Mutating a nanobody against GrpE

The target was protein GrpE from Bacteroidota, or possibly one domain of it: MDINQKNIGKQSKSDIISDSDGVSSSCSCQEEKHNPLKKEKEIQFINIKEELKKEKDKFLRLFAEFDNYKKRIQKERFDIFRNIHEQILIDLIPILDDFERGIRELKKHKDELLVKGVFLIQEKLIKILKKKGLNKIKIKKGDDFNTDFHEAITQIPAITENLKGKIIEIIEAGYILKEKVIRHAKVIIGK

The starting nanobody, numbered sequentially like the target and not by an antibody scheme, was: QVQLVESGGGLVQAGGSLRLSCTASGRTSSIYATAWFRQAPGKEREFLATVSYKYDITYYMDSVKGRFTISRDKGKNTVYLQMDSLKPEDTAVYYCTASEGGYDGDTYWGQGTQVTVSS

Computed backbone of the complex, before any changes:
Amino acid sequence: MDINQKNIGKQSKSDIISDSDGVSSSCSCQEEKHNPLKKEKEIQFINIKEELKKEKDKFLRLFAEFDNYKKRIQKERFDIFRNIHEQILIDLIPILDDFERGIRELKKHKDELLVKGVFLIQEKLIKILKKKGLNKIKIKKGDDFNTDFHEAITQIPAITENLKGKIIEIIEAGYILKEKVIRHAKVIIGK
Amino acid sequence: QVQLVESGGGLVQAGGSLRLSCTASGRTSSIYATAWFRQAPGKEREFLATVSYKYDITYYMDSVKGRFTISRDKGKNTVYLQMDSLKPEDTAVYYCTASEGGYDGDTYWGQGTQVTVSS
């Protein structure tokens, strides 16, 4: 019992369906079992349909693999770009540290025009870096220690009970890039 | 437990130098950092300087920055405070402290060593 479906020579989009050869073979006692030419055509048609299905499955698999590859490449490009930007900003933080230290030293010499000039340069740099998402972690002596933002370099005895677990000294400023802490503030805490 | 012993104090003329030592004994492997304090007669204890073992970073208060240098000898469990350009105002009992890491870590104090700077 061979079901035939004539979709062979028409590889076009025609959805095709042809069953125009409805006539079986000629010999009734052999006809259905032993018409080798008609059965051979039915087998060829089935084989072609199986090959078509295999190629469609290959195409769908390749398309899925290509789509997954594309998504991975897009993510990798984004991650590379993000990492380069972050690394550049991290490398600039020591310059910000140097400005803070330099301004503290300049104030000791009471030259207001010089201090103002350097301060304006620092403000411009900070403004540019803020536009890129870099922000200084807000911190002052007496604040609670928070490991999300702070790193304790050492613990020293608290002189008063209310300083236990508090920040005693700020050694180095911390920075956040957008929502990620890229440098914890380095502090000394009371114990 | 950790025990700290300071040494190297004494009498020195203004402008002179001293080197204090702080030697740790006992369970020293848990020590995370060492700090120096001083207490002048009639004054509160004053934090001076610290060294972090983890980051190998030193920090100095402005009152001693440029004159005092903290260093350590890992092999001897000893931390030094080199004090240069000493002033009469530096006269005090000098203490070393050690801090353990972790949430439940302790701090330890030495007995102190007297430093006297004469005019």

Every structure here was predicted, and every verdict on binding came from those predictions, with nothing measured.

The first candidate carried S99G in the nanobody's CDR3, where the serine had made a hydrogen bond to the backbone of target Q155. It was a poorer predicted binder than the starting design, and could not be placed on the target with confidence. Glycine has no side chain to offer Q155 and makes a loop more flexible, either of which could have hurt. The starting sequence remained the working design.

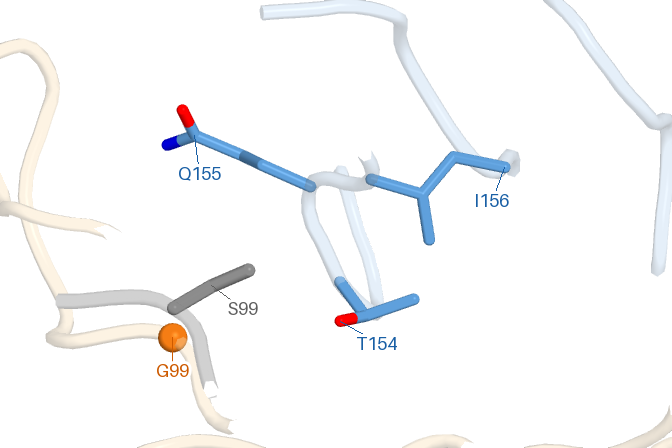
S99G near target T154, Q155 and I156, with the old side chain in gray, the new residue in orange and the target's residues in blue. Only one of the repeated predictions is pictured each time, with dashes for its possible hydrogen bonds; only those that persist from model to model count as bonds in the text.

The next candidate combined Y59N in CDR2 with E100L in CDR3. Y59 had rested against target E169, I171 and I188, while E100 had only grazed target K191. The pair gave a poorer predicted binder with no reliable pose. Asparagine probably could not cover the two isoleucines as an aromatic ring did, but the effects of the two mutations could not be separated.

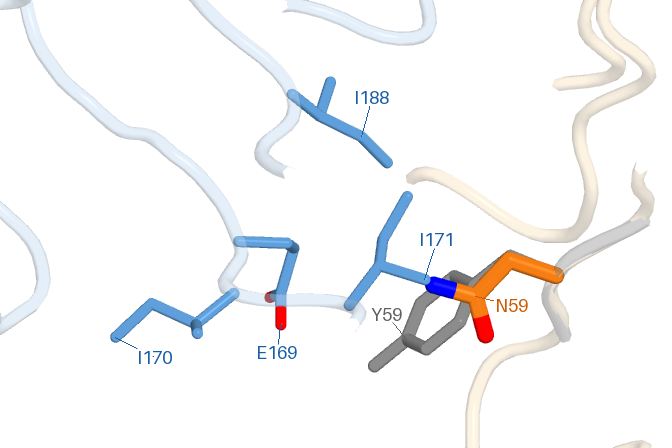
Y59N overlaid on the working design's pose, with target E169, I171 and I188.

G105E added an acidic side chain to CDR3, at a glycine whose backbone was hydrogen-bonded to target K191. This candidate was a poorer predicted binder, and its position on the target was uncertain. Glutamate beside lysine might seem attractive, but glycine allows backbone shapes that other residues adopt with difficulty, and the loop may have depended on one.

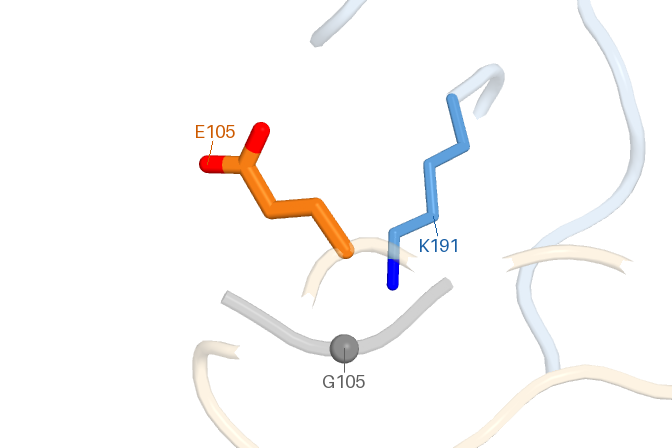
G105E overlaid on the working design's pose, with target K191.

S99D and G102S were then tried together in CDR3. S99 had bonded to the backbone of target Q155, and G102 had lain at the fringe of Q155 and K191. The result was a poorer predicted binder, without a trustworthy pose. Unlike serine, charged aspartate cannot donate a hydrogen bond, which may have mattered, although the serine at 102 could equally have disturbed the loop.

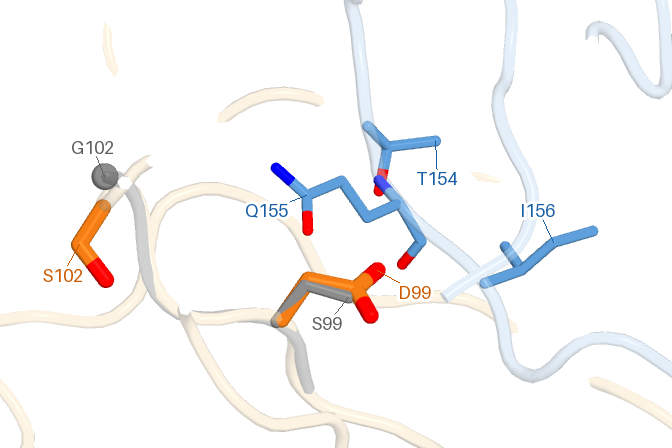
S99D and G102S overlaid on the working design's pose, with target T154, Q155 and I156.

Another candidate paired T50R in CDR2 with T107N in CDR3. T50 had sat against target T154, and T107 against target P157 and K191. It proved a poorer predicted binder and did not settle convincingly on the target. Arginine may have been too long for the space beside T154, or asparagine too polar for the proline ring.

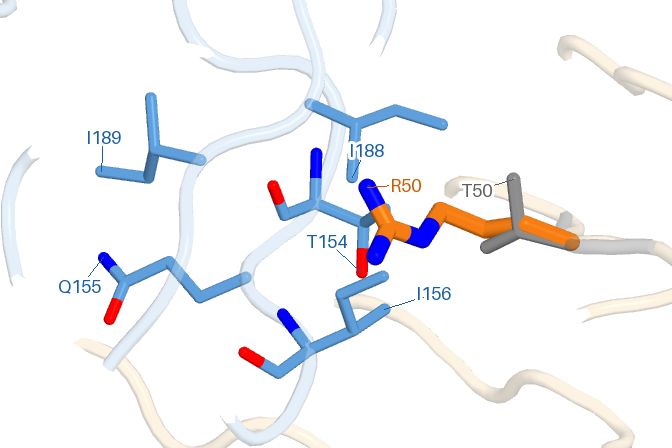
T50R overlaid on the working design's pose, with target T154, Q155, I156 and I188.

S52F in CDR2 came with T107Q. The serine had formed a hydrogen bond to the backbone of target I153, and the threonine had touched P157 and K191. This too was a poorer predicted binder, with no dependable placement. Phenylalanine replaced a small hydroxyl with a bulky ring, and glutamine put an amide beside the proline. Either might have been responsible, and the working design was still the starting sequence.

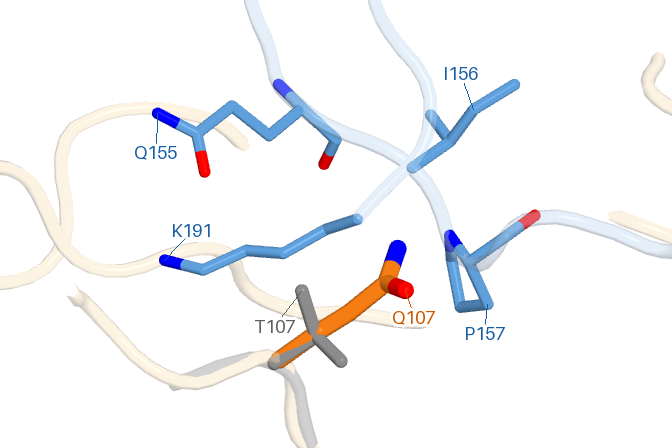
T107Q overlaid on the working design's pose, with target Q155, I156, P157 and K191.

Y32D changed a CDR1 tyrosine that had only brushed target A152, I153 and T154. The candidate was a far better predicted binder and became the working design. D32 made no consistent contact with the target, so its own contacts did not explain the gain. Removing a large ring from the edge of the interface may have let the neighbouring loops fit more easily.

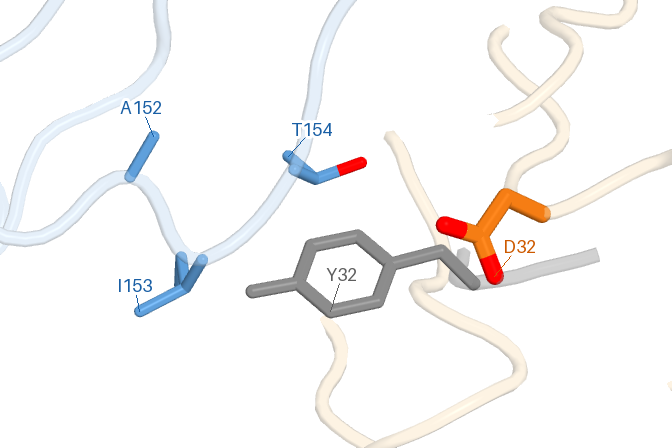
Y32D beside target A152, I153 and T154.

A33G removed the methyl group from the adjacent CDR1 residue, which had been in marginal contact with target T154 and Q155. A better predicted binder resulted, and the working design now carried both Y32D and A33G. G33 itself scarcely reached T154, but CDR2 gained contacts. S52 now leaned on target I153, and Y55 lay against target E151, recovering a hydrogen bond to it seen in the starting design. The extra room or flexibility probably let CDR2 sit closer.

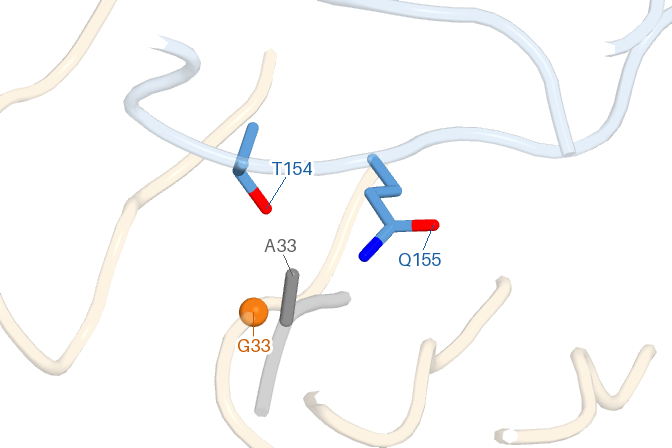
A33G beside target T154 and Q155.

E100Q neutralized a CDR3 glutamate whose backbone, in the working design, was hydrogen-bonded to target K191. The candidate was a comparable predicted binder, and the mutation was not kept. Q100 lost the bond and made only faint contact with K191. Apparently neither that bond nor the negative charge was essential.

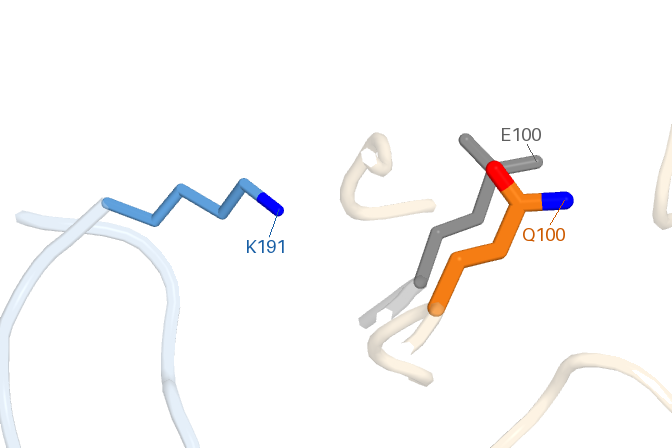
E100Q beside target K191.

S52L replaced the CDR2 serine that both touched target I153 and bonded to its backbone. The outcome was a far poorer predicted binder, for which no credible pose emerged. Leucine could in principle pack well with isoleucine, but it is larger than serine and cannot make the side-chain hydrogen bond. This site seemed to need a small polar group.

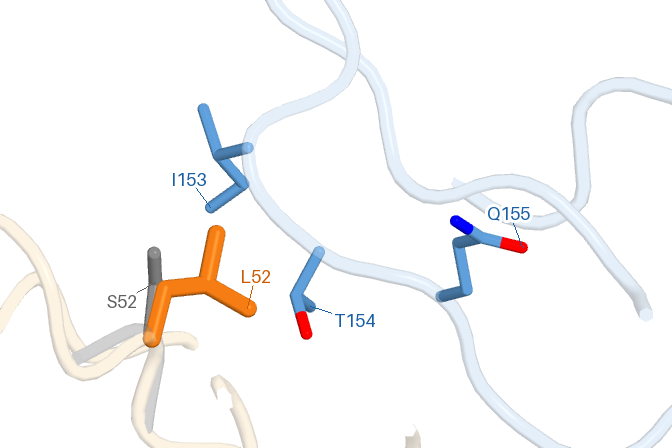
S52L overlaid on the working design's pose, with target I153, T154 and Q155.

S99N and T107M were introduced together in CDR3. S99 had lain against target Q155 and bonded to its backbone, while T107 had contacted target P157 and K191. This candidate was a better predicted binder, and both mutations joined the working design. N99 still touched Q155 but now made its hydrogen bond to K191, while the nanobody's G102 lost a backbone bond to that lysine. M107 stretched across Q155, I156, P157 and K191.

Methionine's flexible, nonpolar chain plausibly suited this patch better than the amides tried earlier at 107. Position 99 evidently could do without its bond to Q155, perhaps provided it kept a neutral polar side chain. Neither mutation was tested alone, so the credit belonged to the pair.

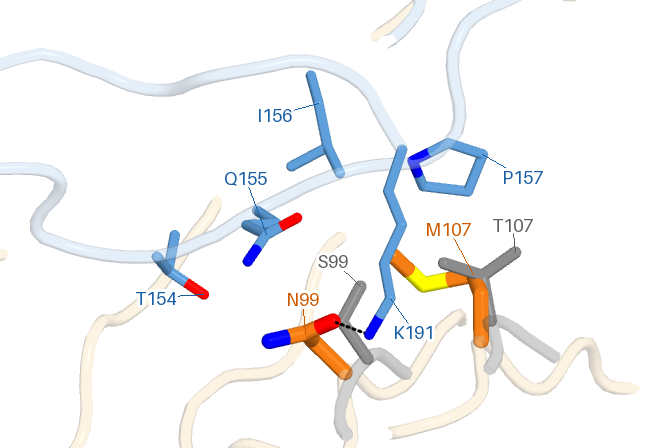
T107M and S99N with target Q155, I156, P157 and K191.

The following candidate joined G33W in CDR1 to E100L in CDR3. G33 had been just within reach of target T154, and the backbone of E100 had bonded to target K191. It was a far poorer predicted binder, with an unresolved position on the target. Tryptophan probably crowded a site where even removing a methyl had helped. However, E100L had now appeared in two poorer candidates and could not be cleared.

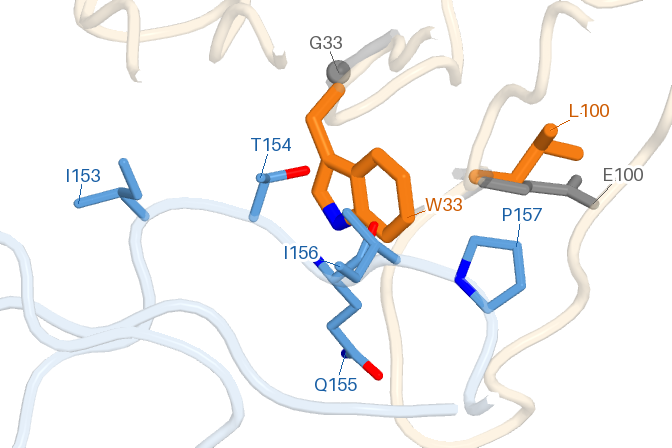
G33W and E100L overlaid on the working design's pose, with target I153, T154 and Q155.

G105W put a large aromatic side chain on the CDR3 glycine that bonded through its backbone to target K191. That made a far poorer predicted binder. W105 kept the bond and also lay against the lysine, while T50 gained contact with target T154 and N99 a hydrogen bond to it. Yet both N99 and E100 lost their bonds to K191. As with glutamate, a side chain here may have distorted the loop, and the new contacts did not compensate.

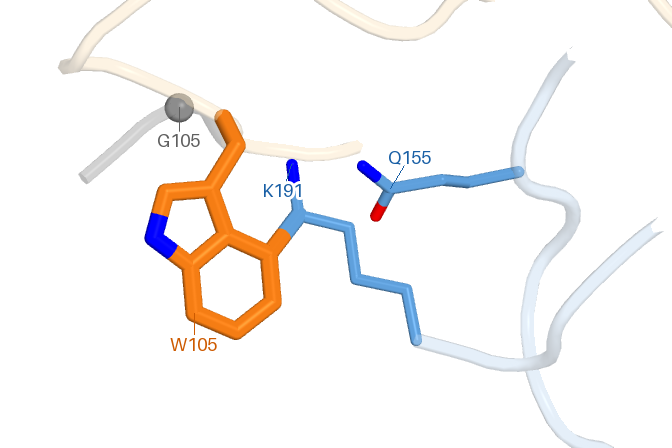
G105W beside target Q155 and K191.

S52N exchanged one polar residue for another at the CDR2 position that touched target I153 and bonded to its backbone. The candidate was a far poorer predicted binder and could not be positioned reliably. Asparagine can form hydrogen bonds, so polarity alone seemed insufficient. Taken with leucine and phenylalanine, this suggested that serine's short reach mattered.

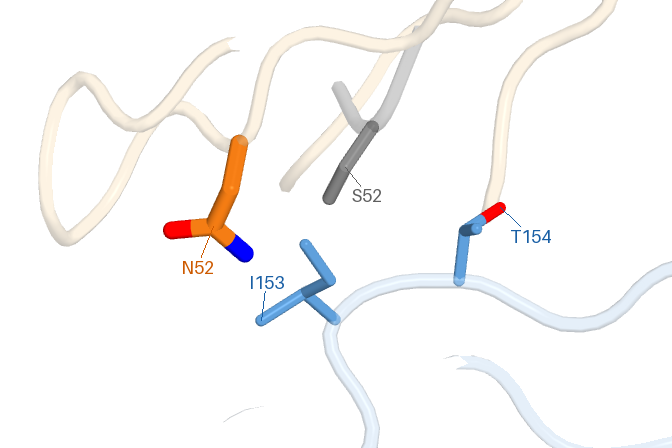
S52N beside target I153 and T154.

D106W replaced a CDR3 aspartate that had only skimmed target K191. A far poorer predicted binder came of it, with no convincing pose. So slight a contact did not explain so large a loss. The aspartate may have supported the loop's shape, or the tryptophan may simply not have fitted.

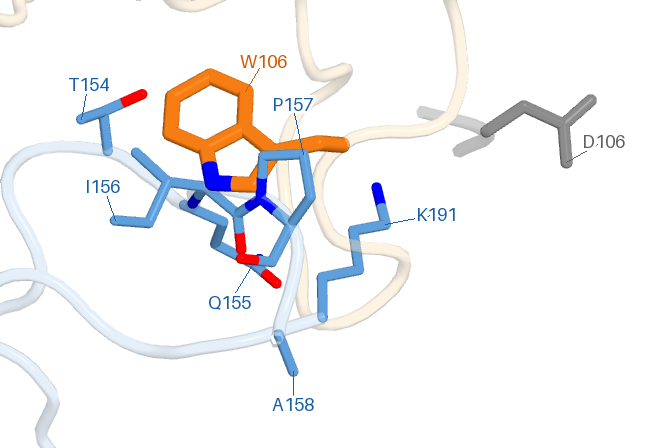
D106W overlaid on the working design's pose, with target Q155, P157 and K191.

The best design overall carried Y32D, A33G, S99N and T107M. It was a far better predicted binder than the starting nanobody, although its interface was modelled with only moderate confidence.

Its sequence was: QVQLVESGGGLVQAGGSLRLSCTASGRTSSIDGTAWFRQAPGKEREFLATVSYKYDITYYMDSVKGRFTISRDKGKNTVYLQMDSLKPEDTAVYYCTANEGGYDGDMYWGQGTQVTVSS

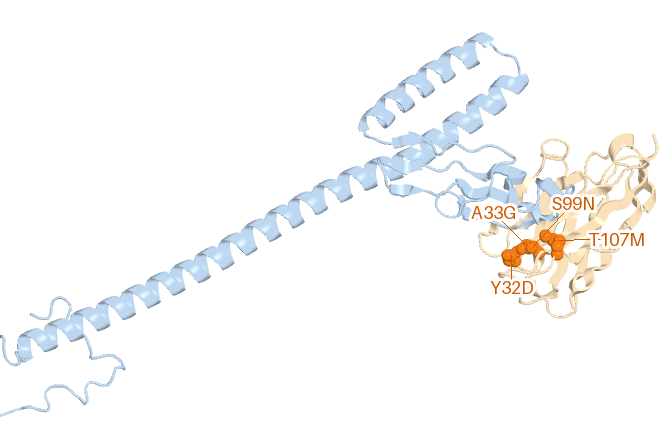
The final complex, with the target in pale blue, the nanobody in pale orange and the side chains that differ from the start as orange spheres.

On this largely strand-built face of GrpE, the predictions favored nonpolar cover for target I156 and P157. The nanobody's framework residues F37 and W109, with T97 and M107 in CDR3, surrounded the proline, while F37, F47 and M107 met the isoleucine. In CDR2, Y55 bonded to target E151 and touched I153 and K186, I57 also met I153, and Y59 bonded to target E169 while covering I171 and I188. Of these nanobody positions, only 59 and 107 were varied, and never alone, so the others' roles rested on modelled contacts.

The predictions also favored serine at nanobody position 52 for the backbone of target I153, and glycine at 105 in the loop that held target K191. They preferred asparagine at 99 together with methionine at 107, and smaller residues in CDR1, namely aspartate at 32 and glycine at 33. Position 100 tolerated glutamine. The changes to avoid, by these predictions, were a larger residue at 52, a side chain at 105, glycine at 99 and tryptophan at 106. Bulk at 33 or 50, leucine at 100, aspartate at 99 and amides at 59 or 107 were also suspect, though each appeared only alongside another mutation.